# Reading a minibinder interface on a Microvirga replication protein

An aspartate on one of the target's helices meets three binder side chains at once in the starting design: an arginine, a phenylalanine and an isoleucine. The target is a Microvirga protein containing a plasmid replication protein C C-terminal domain, and the binder is an 86-residue minibinder.

Target: MILEACPTLSDYPEPIEDVSDIVAAGRYLRGSLGANESAWNEAVAEIGLVRAAVTVIYVLQLYDDDVSSGEGRIKNPGGYFRAMARLVKAGKIDLSVELLAMRRRRMS

Starting binder: NKKLDEFAAEIEALGKQLSDPNLTAEQIRALQAKLENLLARIRQYLKEAHARGEATEPVVGEIFRQIFAVKSLQGIARKKLEKVLS

Co-folded model of the target and the binder:
């Protein structure tokens, strides 16, 4: 499901089969957003390791879509990650709902 | 990392060429071909580095940043070509 929602992960060099793989990918890829270790640690403290990693992957896909479209609306993807993690903490975004919506859009 | 520095230099050079407001459609298409070739080489390098056990966290992070930079330039090139052909 996550690879169907987030095709950018196809460039990630390890298989992504279970939750521990998702956590590893999220940790590795946070740097690609410019999210420093402080941003990562804060997100983990606020929403837990799994949801922090899924937030990285979700934002990574949004950023890839933004740059690929040529719109360039996301100027600071690391800051976008911090903001998204806070929305997840507040219950204003449900990552499962968002990932399913992304998958539906790509599979239609 | 010498290979990543070489890719970064190629990205910078292509970005400068794309900033020219007087590019012809033929020139933009040539730059698009170079961007596609560069993207393929960056992706291949990631596979090779991984096979050698050298795809560390900072290396993977930088490679993805470079992939995004190339894709950003591809988007710019596509919009410029559309404008020139309109």
């Amino acid at each position: 499901m996550i690879l169907e929602a987030c095709p950018t992960l196809s460039d990630y060099p390890e298989p992504i089969e279970d939750v521990s793989d998702i956590v590893a990918a999220g940790r590795y890829l946070r740097g690609s957003l410019g999210a420093n270790e402080s941003a990562w640690n804060e997100a983990v403290a606020e929403i837990g390791l799994v949801r922090a990693a899924v937030t990285v992957i979700y934002v990574l896909q949004l950023y890839d879509d933004d740059v690929s479209s040529g719109e360039g609306r996301i100027k600071n993807p690391g800051g976008y990650f911090r903001a998204m993690a806070r929305l997840v903490k507040a219950g204003k975004i449900d990552l499962s709902v968002e990932l399913l919506a992304m998958r539906r859009r790509r599979m239609s | 990392n010498k290979k990543l520095d070489e890719f970064a230099a190629e990205i910078e050079a292509l970005g400068k060429q794309l900033s020219d407001p007087n590019l012809t459609a033929e020139q933009i298409r040539a730059l698009q071909a170079k961007l596609e070739n560069l993207l393929a080489r960056i992706r291949q390098y990631l596979k090779e580095a991984h096979a050698r056990g050298e795809a560390t966290e900072p290396v993977v992070g930088e490679i993805f940043r470079q992939i995004f930079a190339v894709k950003s330039l591809q988007g710019i090139a596509r919009k410029k070509l559309e404008k020139v052909l309109s």

All structures and outcomes here are computed, and none is measured. Each mutant is built from and compared with the parent sequence, the best binder so far.

## The regions around target Y28 and D64

Problem: Binder T56, in a loop, only grazes target Y28. Would T to Y at position 56 strengthen the predicted grip?

Solution: No, it weakens the predicted grip. Y56 also only grazes target Y28, so the ring adds bulk without adding packing. The contacts do not explain the decline.

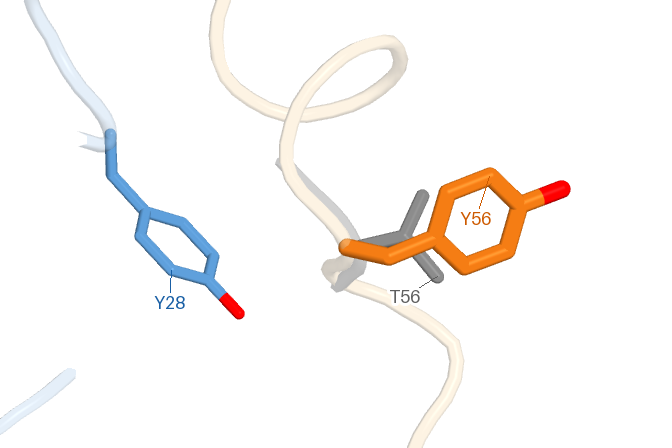
T to Y at position 56 beside target Y28, with the old side chain gray, the new one orange and target residues blue. Throughout, dashed lines are the polar contacts of just the one model drawn; a bond that most other predictions lack is treated as absent in the text.

Problem: Binder K71, on helix 3, packs against target D64 and forms a salt bridge with it. Might K to G at position 71 be expected to bind more poorly?

Solution: Yes, poorer binding is expected. G71 merely brushes target V67 and S68. The likely cost is the lost charge pair, and glycine also tends to destabilize helices.

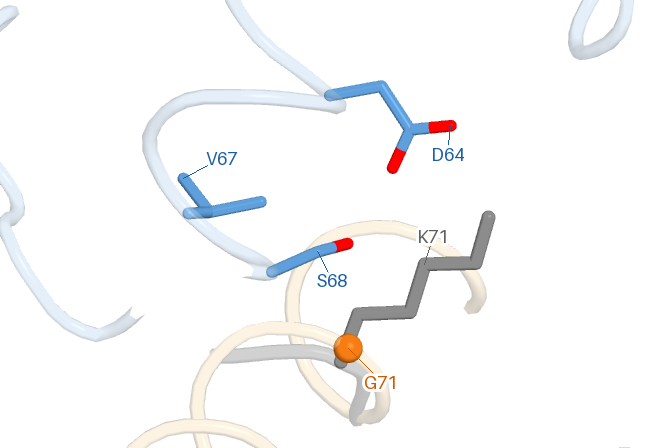
K to G at position 71, with target D64, V67 and S68.

Problem: On helix 3, binder E57 rests on target Y28 and pairs with target R30, while binder R65 hydrogen-bonds to the target's G31 backbone and packs on its S32. Is the mutant with E to D at position 57 and R to K at position 65 a stronger predicted binder?

Solution: No, weaker. D57 keeps the salt bridge but leaves target Y28, and K65 has no stable contact. Binder F64 gains target S32, but packing on target T8, Y12 and P13 is lost elsewhere. Shorter reach may be responsible, though neither substitution can be blamed individually.

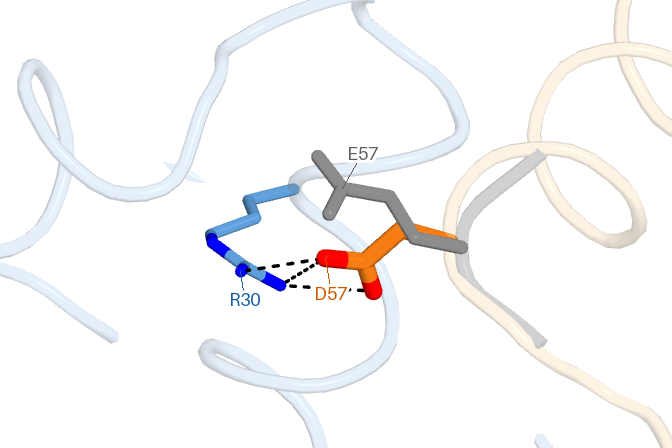
E to D at position 57 near target R30, with the old binder laid onto the new pose.

## The face of helix 3

Problem: Binder S72 hardly reaches target V67. Would S to Y at position 72 tighten the modelled grip?

Solution: Yes, it strengthens predicted binding, and this mutant becomes the parent sequence. Y72 packs on target V67 and G70, while binder F64 gains target T8 and binder F68 gains target V67. The broad ring probably covers surface that serine leaves open.

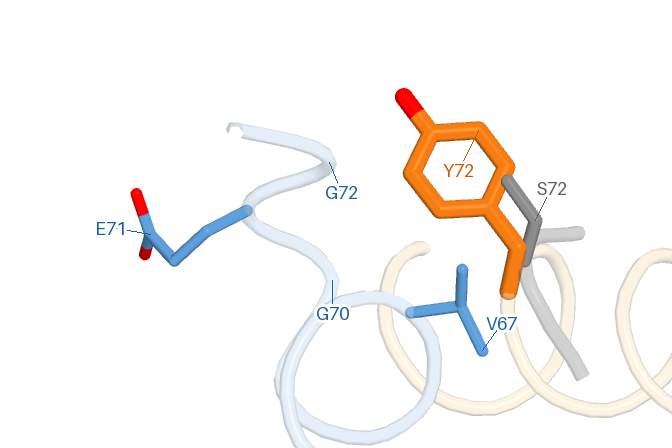
S to Y at position 72, with target V67, G70, E71 and G72.

Problem: Binder F64 lies against target T8, D11, Y12 and L29. Might F to V at position 64 be expected to bind more poorly?

Solution: Yes, far poorer binding is expected. The mutant cannot be placed reliably on the target. Valine is hydrophobic too, but probably too short to span this patch.

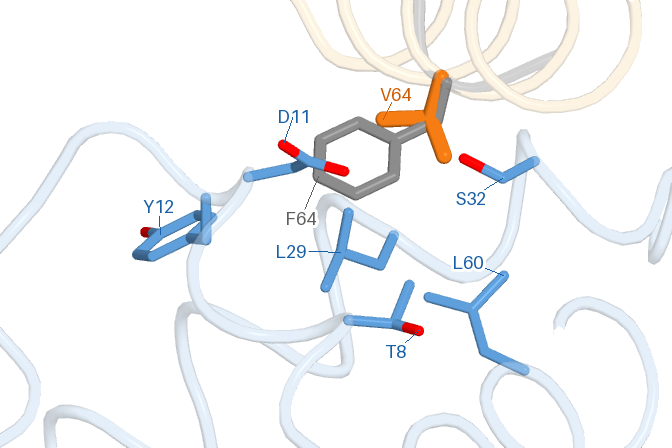
F to V at position 64, with target T8, D11, Y12, L29, S32 and L60.

Problem: Binder P58 makes no lasting target contact, and binder G61 just skims target S32. Is the mutant with P to A at position 58 and G to N at position 61 a stronger predicted binder?

Solution: Yes, stronger, and both substitutions enter the parent sequence. A58 stays out of contact, while N61 hydrogen-bonds to the backbone of target Y28 and S32 and packs on target G31 and S32. Binder V60 gains target P13, and binder F64 gains target L60. An amide suits exposed backbone, but alanine may also help the helix, so the credit cannot be divided.

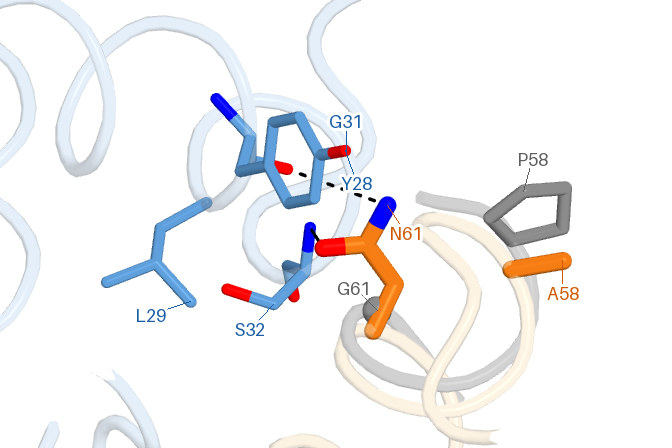
G to N at position 61 and P to A at position 58, with target Y28, L29, G31 and S32.

Problem: Binder G75 lightly touches target S68, S69 and G70. Would G to H at position 75 strengthen predicted binding?

Solution: No, it greatly weakens the modelled grip. H75 packs on target S69 and G70, and binder N61 adds a hydrogen bond to target S32. However, binder Y72 loses target V67 and G70, and binder F68 loses target V67. The new ring probably crowds its neighbours away from the surface.

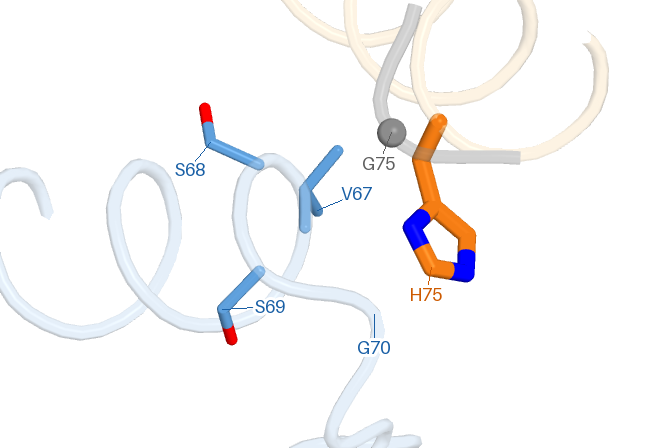
G to H at position 75, with target V67, S68, S69 and G70.

Problem: Binder V59 has no persistent contact with the target. Might V to I at position 59 be expected to bind more poorly?

Solution: No; binding should be similar, and the parent sequence keeps valine. I59 makes no stable contact either, so its extra carbon presumably matters little.

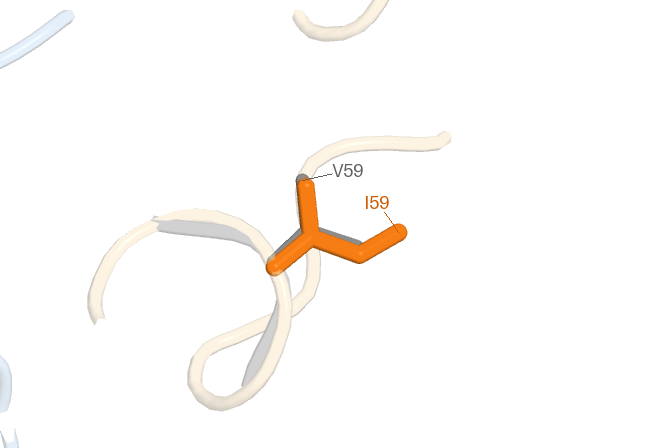
V to I at position 59, with no target residue close enough to draw.

## Around target P13, Y28 and Y63

Problem: Binder L46, on helix 2, packs against target P13. Is the mutant with L to E at position 46 a stronger predicted binder?

Solution: No, much weaker, and the model settles on no convincing arrangement. A carboxylate is probably ill-suited to a spot beside proline and near the acidic target D11. It might also disturb the binder's own fold.

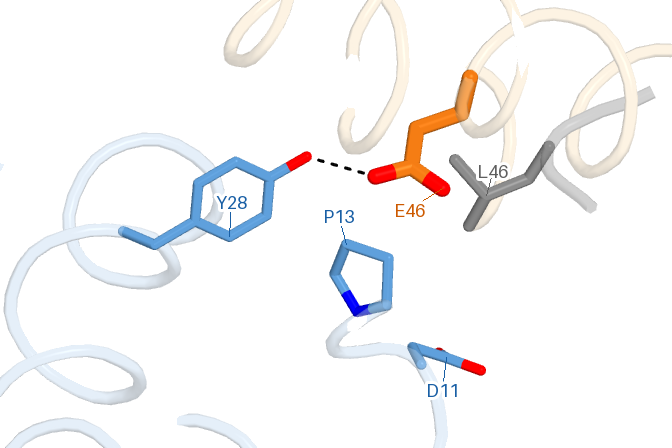
L to E at position 46, with target D11, P13 and Y28.

Problem: Binder H50, on helix 2, packs on target P13 and E14 and hydrogen-bonds to the P13 backbone. Binder F68 covers target T8, L60, Y63, D64 and V67. Would H to K at position 50 with F to L at position 68 strengthen the predicted grip?

Solution: No, the predicted grip is far weaker. K50 holds target P13 but drops E14, L68 loses target T8 and L60, and binder Y72 leaves target G70. Leucine may underfill the patch, but the two substitutions cannot be judged separately.

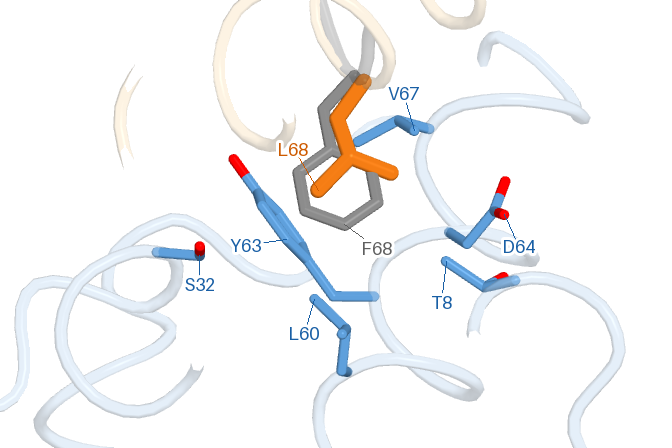
F to L at position 68, with target T8, S32, L60, Y63, D64 and V67.

Problem: With binder F68 on that same patch, might F to N at position 68 alone be expected to bind more poorly?

Solution: Yes, much poorer binding is expected. N68 retains only target Y63 and V67. Binder R43 stops packing on target D11, and binder Y72 loses target G70. A small polar amide seems a poor cover for this largely nonpolar surface.

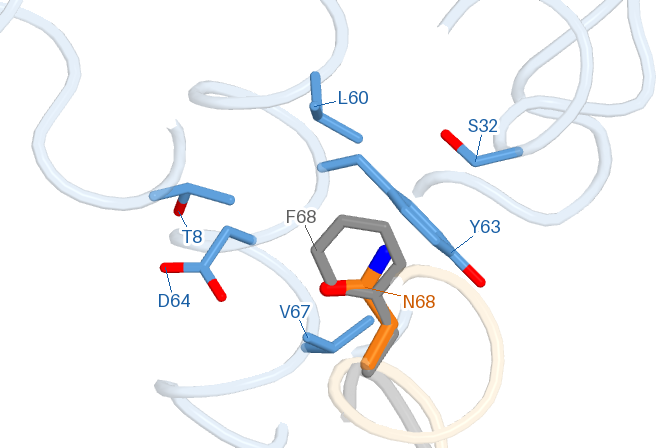
F to N at position 68, with target T8, S32, L60, Y63, D64 and V67.

Problem: Binder E57 packs on target Y28 and makes a salt bridge with target R30. Is the mutant with E to P at position 57 a stronger predicted binder?

Solution: No, about equivalent, so glutamate stays. P57 gives up the salt bridge but still rests on target Y28, and binder N61 gains a hydrogen bond to target S32. The charge pair appears dispensable, and proline is often tolerated near the start of a helix.

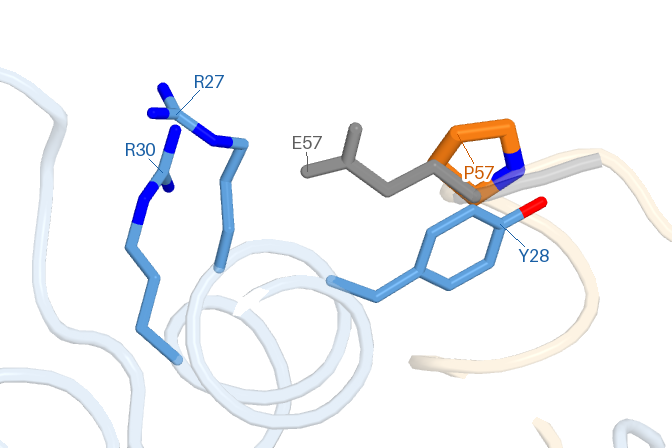
E to P at position 57, with target R27, Y28 and R30.

Problem: Binder H50 contacts target P13 and E14, and binder F68 spans the patch around target Y63. Would H to N at position 50 with F to H at position 68 improve the modelled grip?

Solution: No, it sharply weakens predicted binding. N50 keeps its hold on target P13 and hydrogen-bonds to target E14. H68 retains most of phenylalanine's contacts, though both it and binder F64 lose target T8. Histidine may be too polar here, but this mutant does not isolate it.

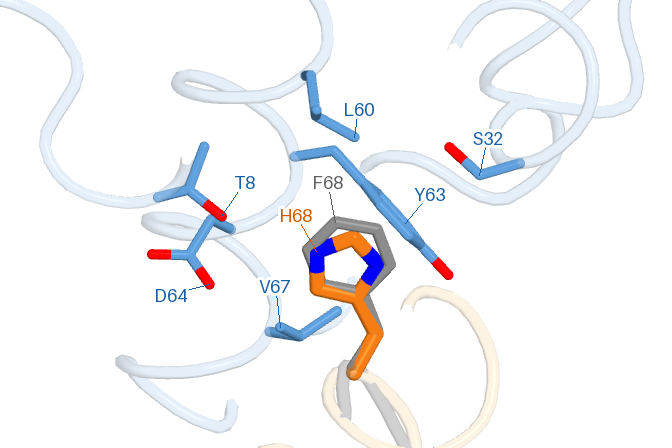
F to H at position 68, with target T8, S32, L60, Y63, D64 and V67.

## Between the target's G70 loop and D11

Problem: Binder Y72 lies on target V67 and G70. Might Y to K at position 72 be expected to bind more poorly?

Solution: Yes, poorer binding is expected. Like the original serine, K72 only brushes target V67, and it forms no salt bridge with nearby target E71. A flat ring seems to serve better than a flexible chain.

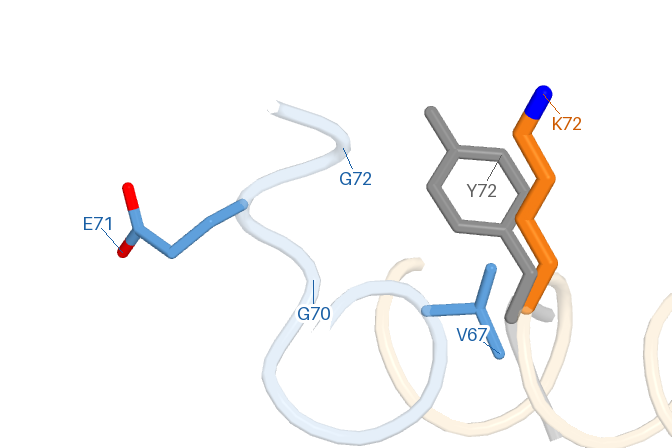
Y to K at position 72, with target V67, G70, E71 and G72.

Problem: Binder I67 packs against target D11. Is the mutant with I to K at position 67 a stronger predicted binder?

Solution: Yes, stronger, and it becomes the parent sequence. K67 forms a salt bridge with target D11 and hydrogen-bonds to the side chain and backbone of target T8. Binder F64 loses target T8 and L60, and binder F68 loses target T8. Giving the aspartate a complementary charge apparently outweighs that packing.

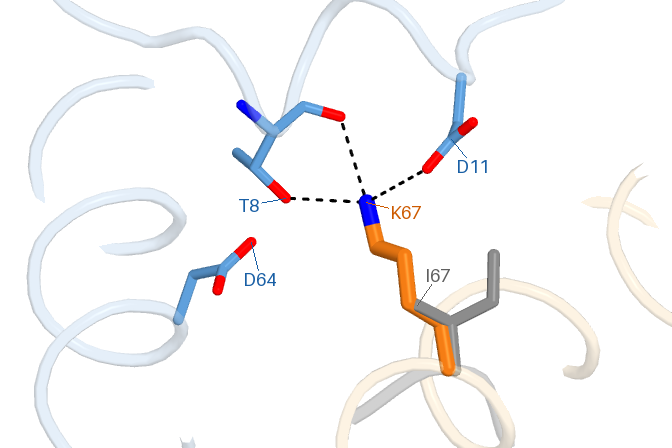
I to K at position 67, with target T8, D11 and D64.

Problem: Binder F68 now packs on target L60, Y63, D64 and V67. Would F to V at position 68 strengthen the predicted grip?

Solution: No, it greatly weakens it. V68 reaches only target Y63 and V67, binder Y72 leaves target G70, and binder K79 loses its salt bridge with target E71. New packing by binder L46, F64 and K67 does not compensate. Nonpolar character without sufficient size is probably not enough.

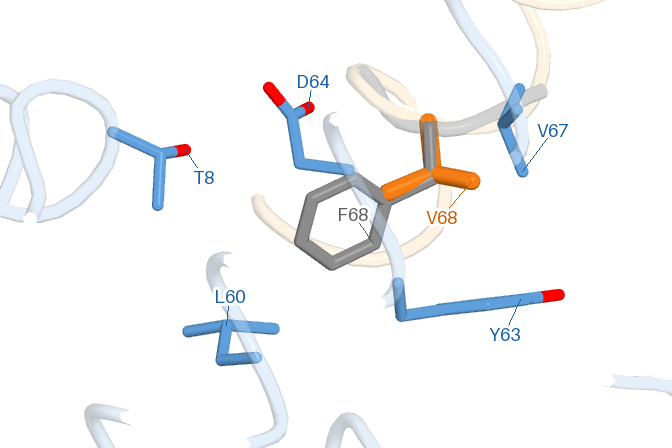
F to V at position 68, with target T8, L60, Y63, D64 and V67.

## The whole interface

The best design carries P to A at position 58, G to N at position 61, I to K at position 67 and S to Y at position 72. Its interface is modelled with confidence, and its predicted binding is far better than that of the starting design.

Final binder: NKKLDEFAAEIEALGKQLSDPNLTAEQIRALQAKLENLLARIRQYLKEAHARGEATEAVVNEIFRQKFAVKYLQGIARKKLEKVLS

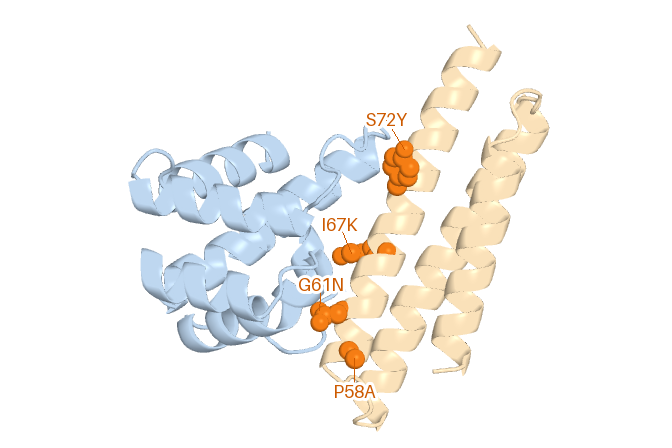
The final complex, with the target pale blue, the binder pale orange and side chains that differ from the start as orange spheres.

The predictions favor large rings along binder helix 3: F64 against target D11, Y12 and L29, F68 against target L60, Y63, D64 and V67, and Y72 against target V67 and G70. Around them, they favor positive side chains facing target acids, with K67 joining R43 at D11 and K71 meeting D64. Binder N61, introduced together with A58, supplies hydrogen bonds to the target backbone. Binder H50, R65, R78 and K79 also make contacts, but none is tested alone.

Binder positions 57 and 59 show some tolerance. The predictions argue against smaller or more polar replacements for the two phenylalanines, an acid at position 46, tyrosine at 56, glycine at 71, lysine at 72 and bulk at 75, where glycine appears to leave room for its neighbours to pack.